The surface this nanobody covers has a hydrophobic patch of phenylalanines and isoleucine on its strands, bordered by loops rich in acidic residues. It belongs to a DUF2577 domain-containing protein from Peptostreptococcaceae.

Here is the target: MKDNNPMLELAALIEGLIKDAKEEEVFLGEVKSGYPNLKIKFKDIILEKENLLISSLVKDRLDKKPMYKNDYKYEIKTGDTVVMLARGDKFVIIDKVVSI

And here is the starting binder: QVQLVESGGGLVQAGGSLRLSCAASGFTGIIRMMAWYRQAPGKEREWVAAIIGTDGTIKYADSVKGRFTISRDNAKNTVYLQMNSLKPEDTAVYYCYVIIRREYWGQGTQVTVSA

Predicted complex (target, then binder):
């Protein structure tokens, strides 16, 4: 039968979209090489610049030079943990995470 | 519900070849990563190969470079692993791994390479 019930098809599409939205996942990675030559280990895969984006806020913090030489400098360095979202063919670094 | 169906495992002599397949179904959206992992008896699961994104950055573990080839058929949502010049140390259960919106693992397919 070629003619389907359009109301059931629409309902199934909507349910699929809602389920997909609830299933978004955040990924953690280990920094193996720090900014600017980032390499992130994720599940033993080394993600490099062609696989990565960083948020503009993080990039601005990374690129800002300290006013005085003893001032705090935001870094992403070897051993840090980063939180990422998968978007298209990229992993977007949202920020690093630290213990409290 | 997402299903991953692996096939193509089996018993092969050293120096031989096998081709693994993993077909993904039961989802909407794109597959953002497809990969193979393996686990030998008494060892931890290890990464073998990955394709990242639809246009496909391809990466391999050092132990399989030059012998294994990963590929995907986007129309069929299927990833392949062509394994050539197989060695006894390649003996393991091979697991399909995909990221759509979250990660999913296959049930695994046994590959046994006899001397």
């Amino acid at each position: 039968m070629k003619d389907n019930n359009p109301m059931l098809e629409l309902a199934a599409l909507i349910e699929g979209l809602i389920k997909d939205a609830k299933e978004e996942e955040v990924f953690l990675g280990e920094v193996k090489s720090g900014y600017p030559n980032l390499k992130i280990k994720f599940k033993d895969i080394i993600l490099e610049k062609e696989n990565l984006l960083i948020s503009s806020l993080v990039k601005d913090r990374l690129d800002k030079k300290p006013m005085y030489k003893n001032d705090y400098k935001y870094e992403i360095k070897t051993g840090d943990t980063v939180v990422m979202l998968a978007r298209g063919d990229k992993f977007v670094i949202i920020d690093k995470v630290v213990s409290i | 519900q997402v299903q991953l169906v692996e096939s193509g495992g089996g018993l092969v002599q050293a120096g031989g070849s096998l081709r693994l397949s993993c077909a993904a179904s039961g989802f909407t959206g794109i597959i953002r990563m497809m990969a193979w992992y393996r686990q030998a008896p008494g060892k931890e699961r290890e990464w073998v190969a990955a394709i990242i994104g639809t246009d496909g950055t391809i990466k391999y573990a050092d132990s399989v470079k030059g012998r294994f080839t990963i590929s995907r058929d986007n129309a069929k949502n299927t990833v392949y692993l062509q394994m050539n010049s197989l060695k006894p140390e390649d003996t393991a259960v091979y697991y399909c791994y995909v990221i759509i919106r979250r990660e999913y693992w296959g049930q695994g397919t046994q590959v046994t390479v006899s001397a």

Every structure and outcome we discuss is computed rather than measured. Numbering runs sequentially along each chain, without an antibody scheme. Each round alters the parent, the best design so far. Replaced residues are always the binder's, and the partners they touch are the target's.

We begin with Gly53Gln/Arg101Asn. Gly53, in CDR2, grazes target Asp89. Arg101, in CDR3, lies against Asp20 and Glu24, forms a salt bridge with Glu24 and pairs backbones with Glu25. The result is a large predicted loss. No reliable pose emerges, so the contacts cannot say why.

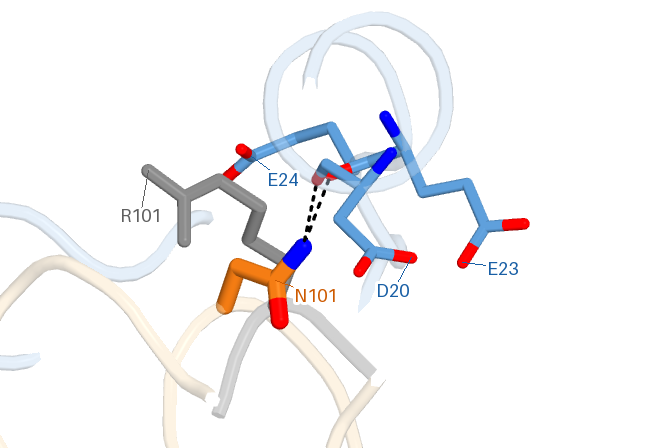
Arg101Asn, old side chain gray and new orange, beside target Asp20, Glu23 and Glu24 in blue. Only one of the repeated predictions is pictured each time, with dashes for its possible hydrogen bonds; the text goes by what most predictions agree on, which may be fewer bonds.

Ile52Val/Arg101Thr changes that arginine along with a CDR2 isoleucine that brushes target Ile45, Leu47, Asn51, Asp89 and Phe91. It ranks lower. Val52 rests on Leu47 and Asn51, while Thr101 keeps the backbone pairing and bonds to the Glu23 backbone. These may not repay the lost salt bridge.

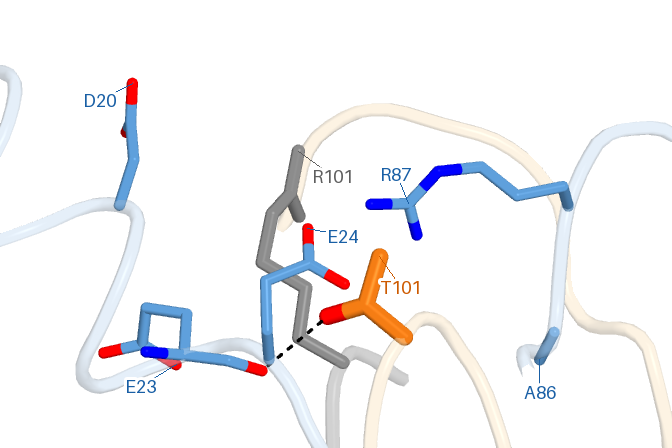
Arg101Thr with target Asp20, Glu23, Glu24 and Arg87.

Next comes Met33Val/Arg101Glu. Met33, in CDR1, covers target Phe42, Ile45 and Phe91. The design ranks far lower and cannot be placed with confidence. Valine may fall short of the patch, and the acidic loop may repel glutamate.

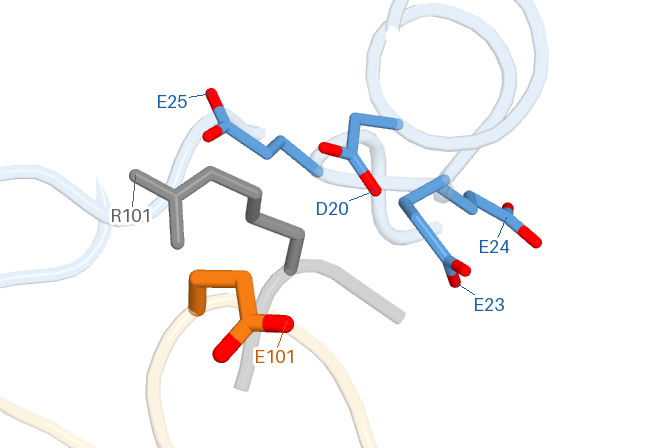
Arg101Glu with target Asp20, Glu23, Glu24 and Glu25.

Ile52Gln/Arg101Lys makes the lightly touching isoleucine polar and keeps a positive charge at the position facing target Glu24. The predicted loss is large, the pose uncertain. Keeping that charge is apparently not enough in this pairing.

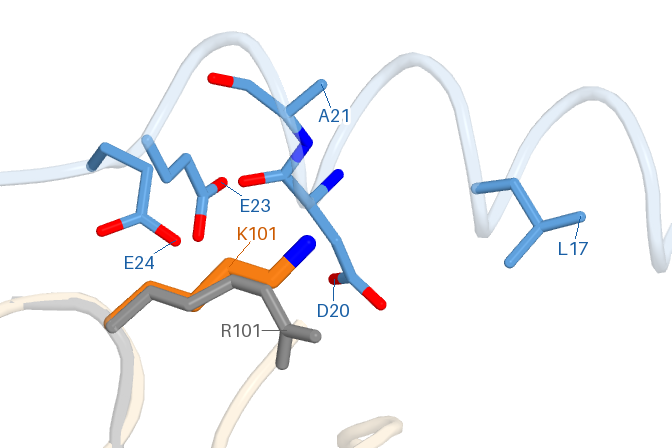
Arg101Lys laid onto the parent's pose, near target Asp20, Glu23 and Glu24.

Ile52Leu/Tyr104Asn alters the same isoleucine and a CDR3 tyrosine that hydrogen-bonds to target Glu23. This ranks lower. Leu52 meets Ile45, Asn51 and Asp89, but Asn104 finds no steady partner, and binder Met33 leaves Phe42 and Phe91, which may outweigh the new packing.

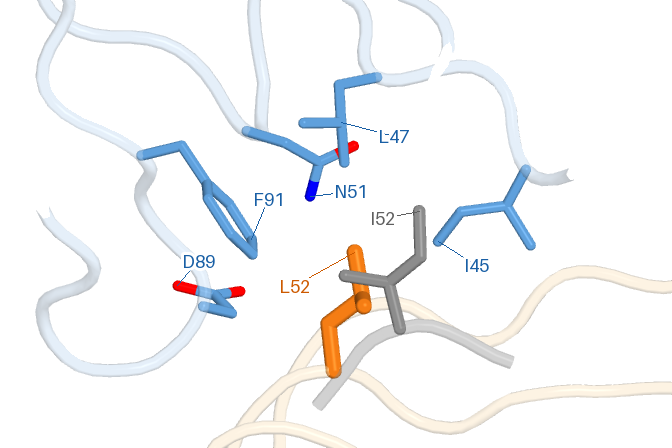
Ile52Leu among target Ile45, Leu47, Asn51 and Asp89.

Now consider Arg32His/Glu103Phe. Arg32, in CDR1, forms a salt bridge with target Glu24 and bonds to the Ala86 backbone. Glu103, in CDR3, pairs its charge with Lys43 and makes a backbone hydrogen bond to Glu25, whose like charge sits close. We get a large predicted loss. His32 touches Ala86 and the Gly88 backbone, Phe103 holds nothing steadily, and binder Arg101 and Arg102 lose contacts with Glu25, suggesting a loosened CDR3.

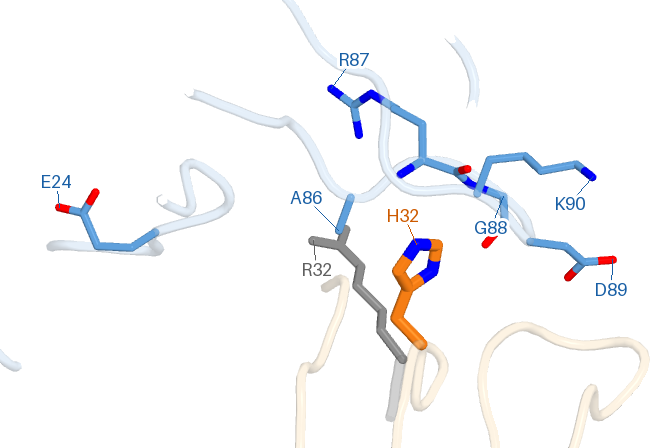
Arg32His with target Glu24, Ala86, Arg87 and Gly88.

In Lys59Tyr/Ile99Phe, the CDR2 lysine starts out bonded to the target's Ile46 backbone and salt-bridged to Glu48, while Ile99, in CDR3, nestles against Phe27, Phe42 and Phe91. The pair ranks far lower, without a dependable pose. An extra ring may crowd the phenylalanines, and tyrosine cannot supply lysine's charge.

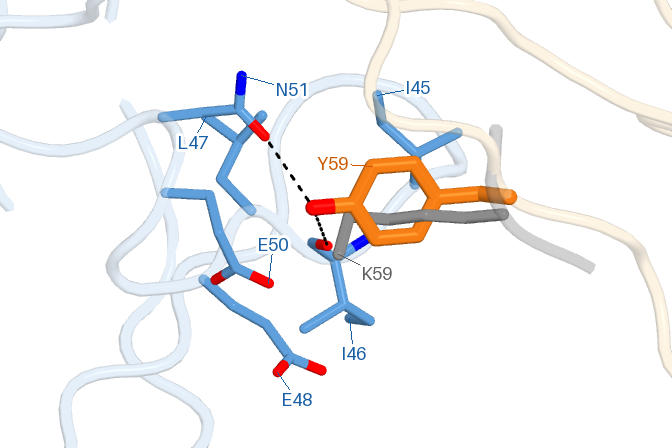
Lys59Tyr with target Ile46, Glu48 and Asn51.

Arg102Ser/Tyr104Arg moves a positive charge along CDR3, where Arg102 leans on target Glu23 and Glu25 and Tyr104 bonds to Glu23. A large predicted loss follows. The pose is unresolved, but perhaps the placement of these side chains matters more than their net charge.

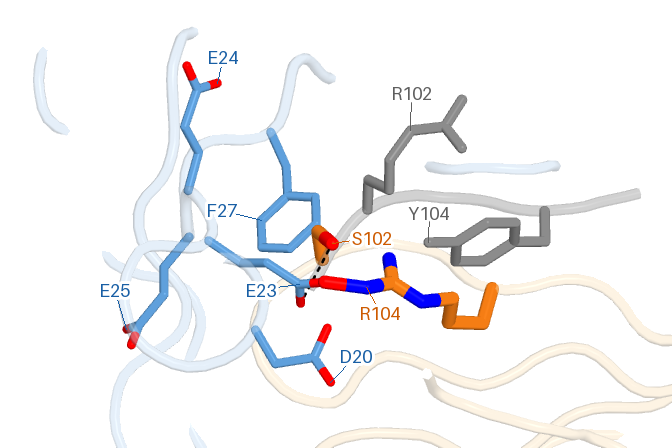
Arg102Ser/Tyr104Arg with target Glu23, Glu24, Glu25 and Phe27.

Ile52Leu/Arg101Tyr returns to the loosely touching isoleucine and the arginine paired with target Glu24. It ranks below the parent. Leu52 touches Asn51, and Tyr101 retains only the backbone pairing with Glu25, so the missing arginine contacts may contribute.

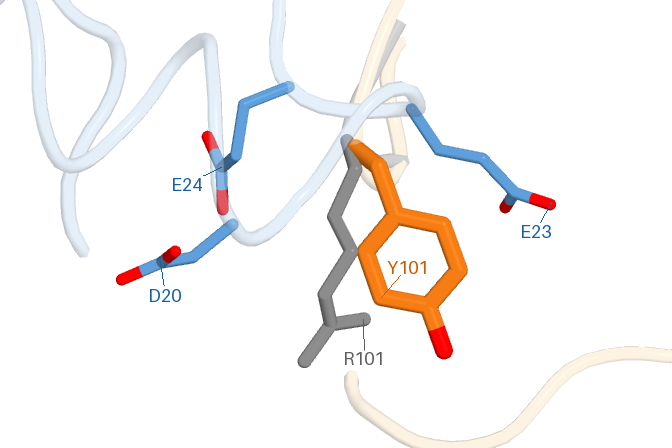
Arg101Tyr with target Asp20, Glu23 and Glu24.

Gly53Thr/Thr57Ser stays within CDR2, where Gly53 skims target Asp89 and Thr57 hydrogen-bonds to Asn51. The predicted loss is large, leaving no trustworthy pose. Serine keeps a hydroxyl, so the loop may need glycine's flexibility, though neither replacement is tested alone.

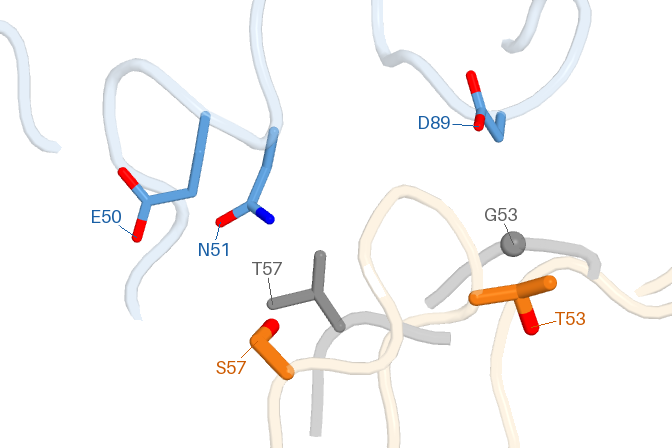
Gly53Thr/Thr57Ser with target Glu50, Asn51 and Asp89.

Ile52Arg/Tyr97Asp puts charges in place of the isoleucine near target Ile45 and a CDR3 tyrosine lying against Lys43. It ranks far lower. There is no firm pose to inspect, but burying charges beside a hydrophobic patch is plausibly costly.

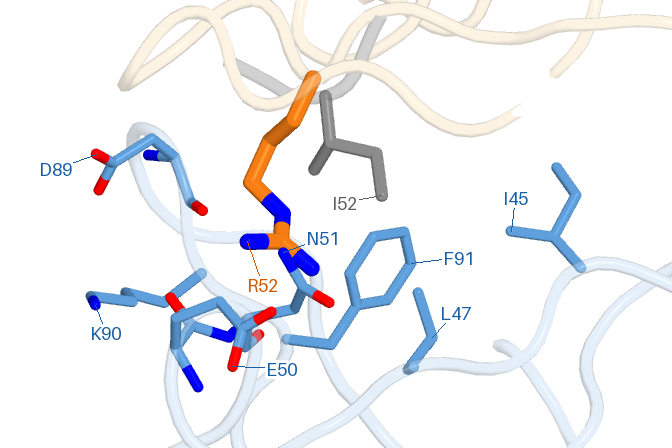
Ile52Arg laid onto the parent's pose, among target Ile45, Leu47, Asp89 and Phe91.

Gly53Met/Ile99Leu enlarges the glycine near target Asp89 and reshapes the side chain on the phenylalanines. This round brings a large predicted loss and an unsettled pose. Either the glycine or isoleucine's particular branching could matter.

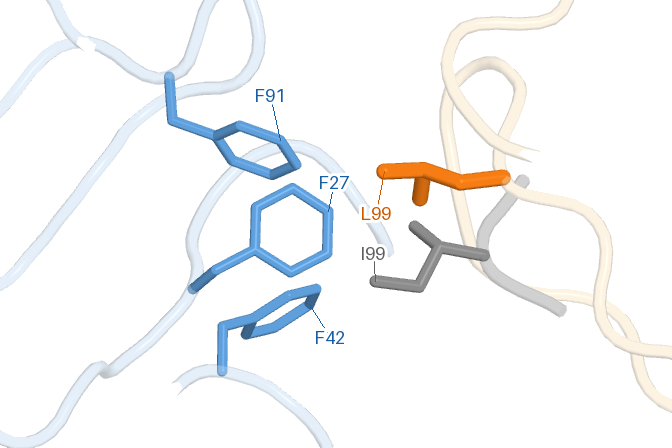
Ile99Leu against target Phe27, Phe42 and Phe91.

With Ala50Ser/Thr57Lys, we change a CDR2 alanine resting on target Ile45 and the threonine bonded to Asn51. The design ranks far lower and finds no convincing placement. Serine may be too polar for Ile45, or lysine too long to replace threonine's bond.

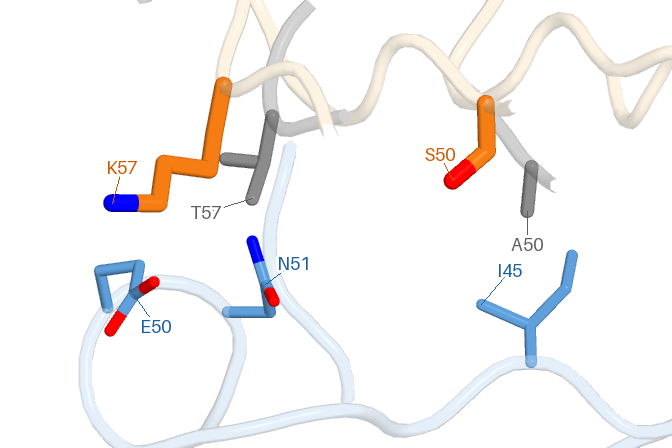
Ala50Ser/Thr57Lys with target Ile45, Glu50 and Asn51.

Arg32Ala/Glu103Ser removes the salt bridges to target Glu24 and Lys43, along with the like charge beside Glu25. It ranks higher and becomes the parent. Ala32 sits against Asp89 and Phe91. Ser103 pairs backbones with Glu24, hydrogen-bonds to Glu23 and touches Phe27. Binder Ile30 and Ile52 gain packing on Asp89 and Ile45 respectively, although binder Arg101 loses its backbone pairing and approaches the like charge of target Arg87. Smaller side chains probably allow a closer fit with less acidic repulsion, but we cannot divide the credit.

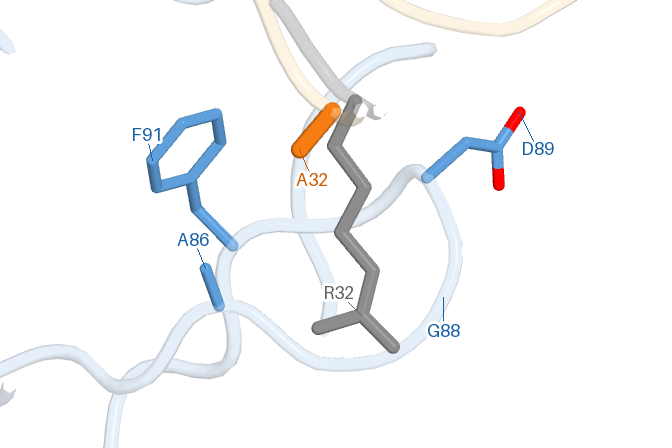
Arg32Ala, with the old binder laid onto the new pose, near target Ala86, Asp89 and Phe91.

On this parent, Ala50Ile/Tyr97Ser enlarges the alanine on target Ile45 and shrinks the tyrosine, which now contacts both Phe42 and Lys43. The predicted loss is large. With no secure pose, crowding at one site and a gap at the other remain guesses.

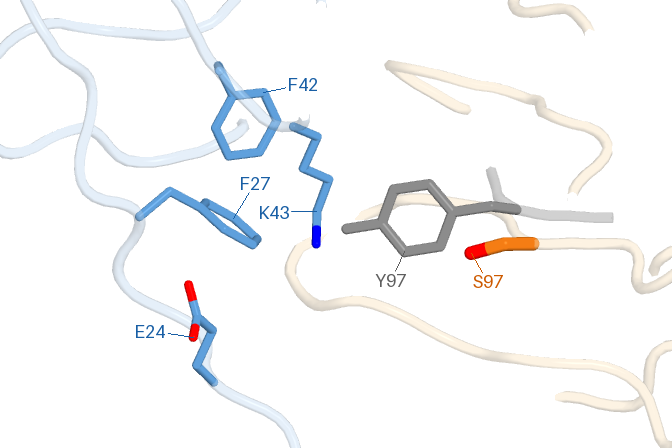
Tyr97Ser with target Phe27, Phe42 and Lys43.

Thr54Ser/Asp55Gly trims two CDR2 neighbours. Thr54 lies against target Asp89 and hydrogen-bonds to it through backbone and side chain, while Asp55 only grazes it. Here we have a predicted gain, and both replacements carry forward. Ser54 keeps the same contacts and Gly55 stays peripheral, so contacts do not explain it. Removing a negative charge near Asp89, or easing the turn, might help.

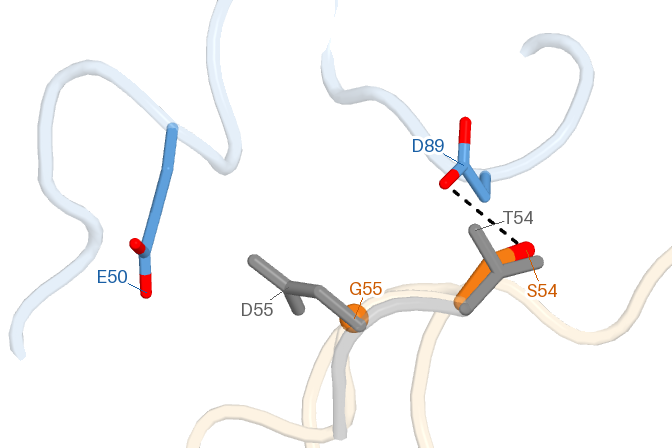
Thr54Ser/Asp55Gly with target Glu50 and Asp89.

Ile99Lys/Tyr104Asn replaces the isoleucine on the phenylalanines and the tyrosine now resting on target Glu23. It ranks far lower, with no reliable pose. Lysine's charge probably suits that nonpolar patch poorly, and losing the tyrosine may add to the cost.

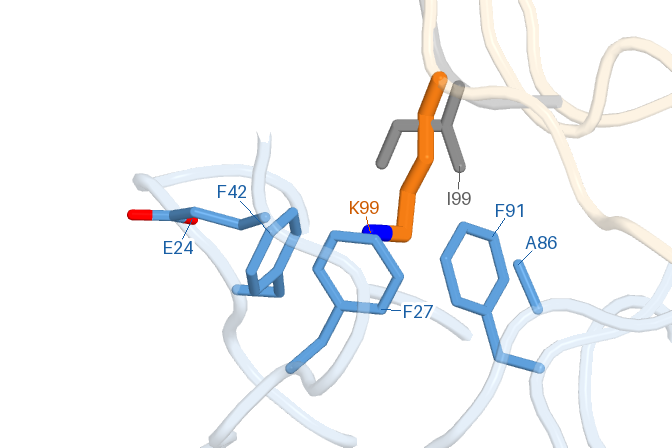
Ile99Lys laid onto the parent's pose, against target Phe27, Phe42 and Phe91.

Ala50Ser/Tyr97Met revisits the alanine on target Ile45 and the tyrosine on Phe42 and Lys43. The outcome is a large predicted loss. Ser50 still meets Ile45, but Met97 scarcely reaches Lys43, and binder Tyr37 loses its packing there too. The aromatic ring may support this part of the interface.

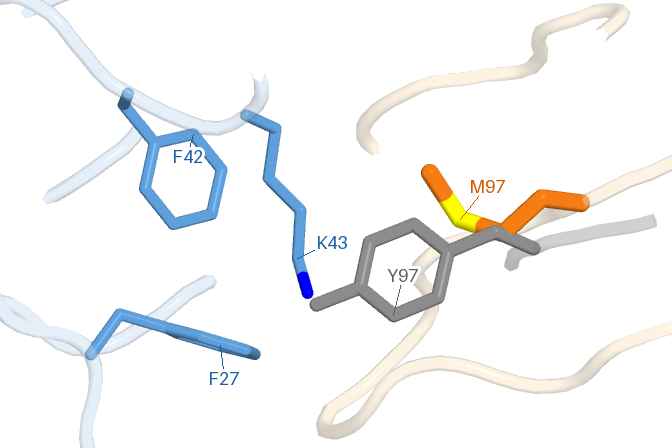
Tyr97Met with target Phe27, Phe42 and Lys43.

Arg102Ser/Tyr104Phe changes the arginine now salt-bridged to target Glu23 and Glu25, and the tyrosine against Glu23. It ranks far below the parent. Ser102 hydrogen-bonds to both glutamates and Phe104 keeps the packing, which suggests that neutral bonds substitute poorly for charge here, though tyrosine's hydroxyl could also matter.

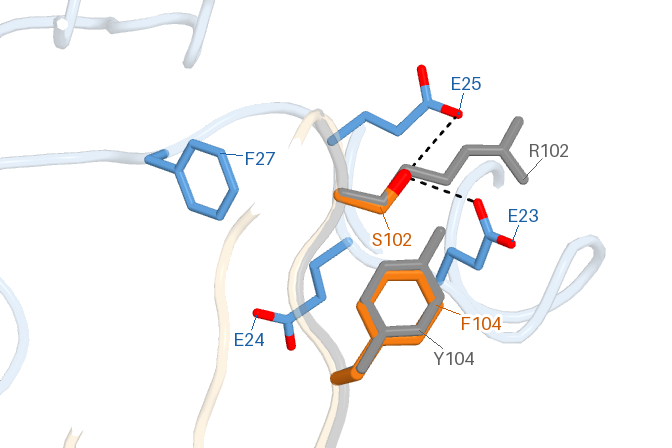
Arg102Ser/Tyr104Phe with target Glu23, Glu24, Glu25 and Phe27.

The best design overall carries Arg32Ala/Thr54Ser/Asp55Gly/Glu103Ser. It ranks far higher than the start, and its interface is predicted with confidence.

Its sequence is: QVQLVESGGGLVQAGGSLRLSCAASGFTGIIAMMAWYRQAPGKEREWVAAIIGSGGTIKYADSVKGRFTISRDNAKNTVYLQMNSLKPEDTAVYYCYVIIRRSYWGQGTQVTVSA

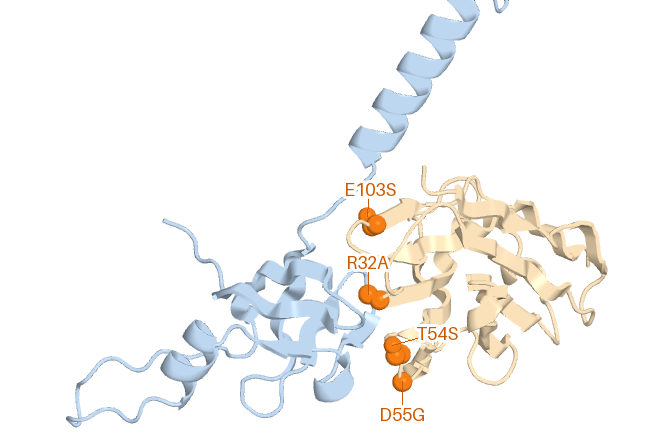
The final complex, target pale blue and binder pale orange, with side chains that differ from the start as orange spheres.

So what does this target want? Since replacements always come in pairs, our reading of any single position is an inference. The predictions favor nonpolar cover for the target's phenylalanines and Ile45, supplied by binder Met33, Ile52, Ile99, a small Ala50 and an aromatic Tyr97. The binder's framework helps, with Tyr37 on target Lys43 and Trp47 on Asp44 and Ile45.

Around that patch, they favor positive binder side chains at 102, facing target Glu23 and Glu25, and at 59, facing Glu48, with Tyr104 and the hydrogen-bonding Thr57 retained. They also favor small, neutral residues at binder positions 32 and 103, even at the price of salt bridges, and a compact Gly53, Ser54, Gly55 stretch beside target Asp89. Every design replacing binder Arg101 ranks lower, although its final contacts offer no reason to keep it.

What the predictions discourage is added charge or bulk over the hydrophobic patch, a side chain at binder position 53, and giving up the ring at 97 or the positive charge at 102.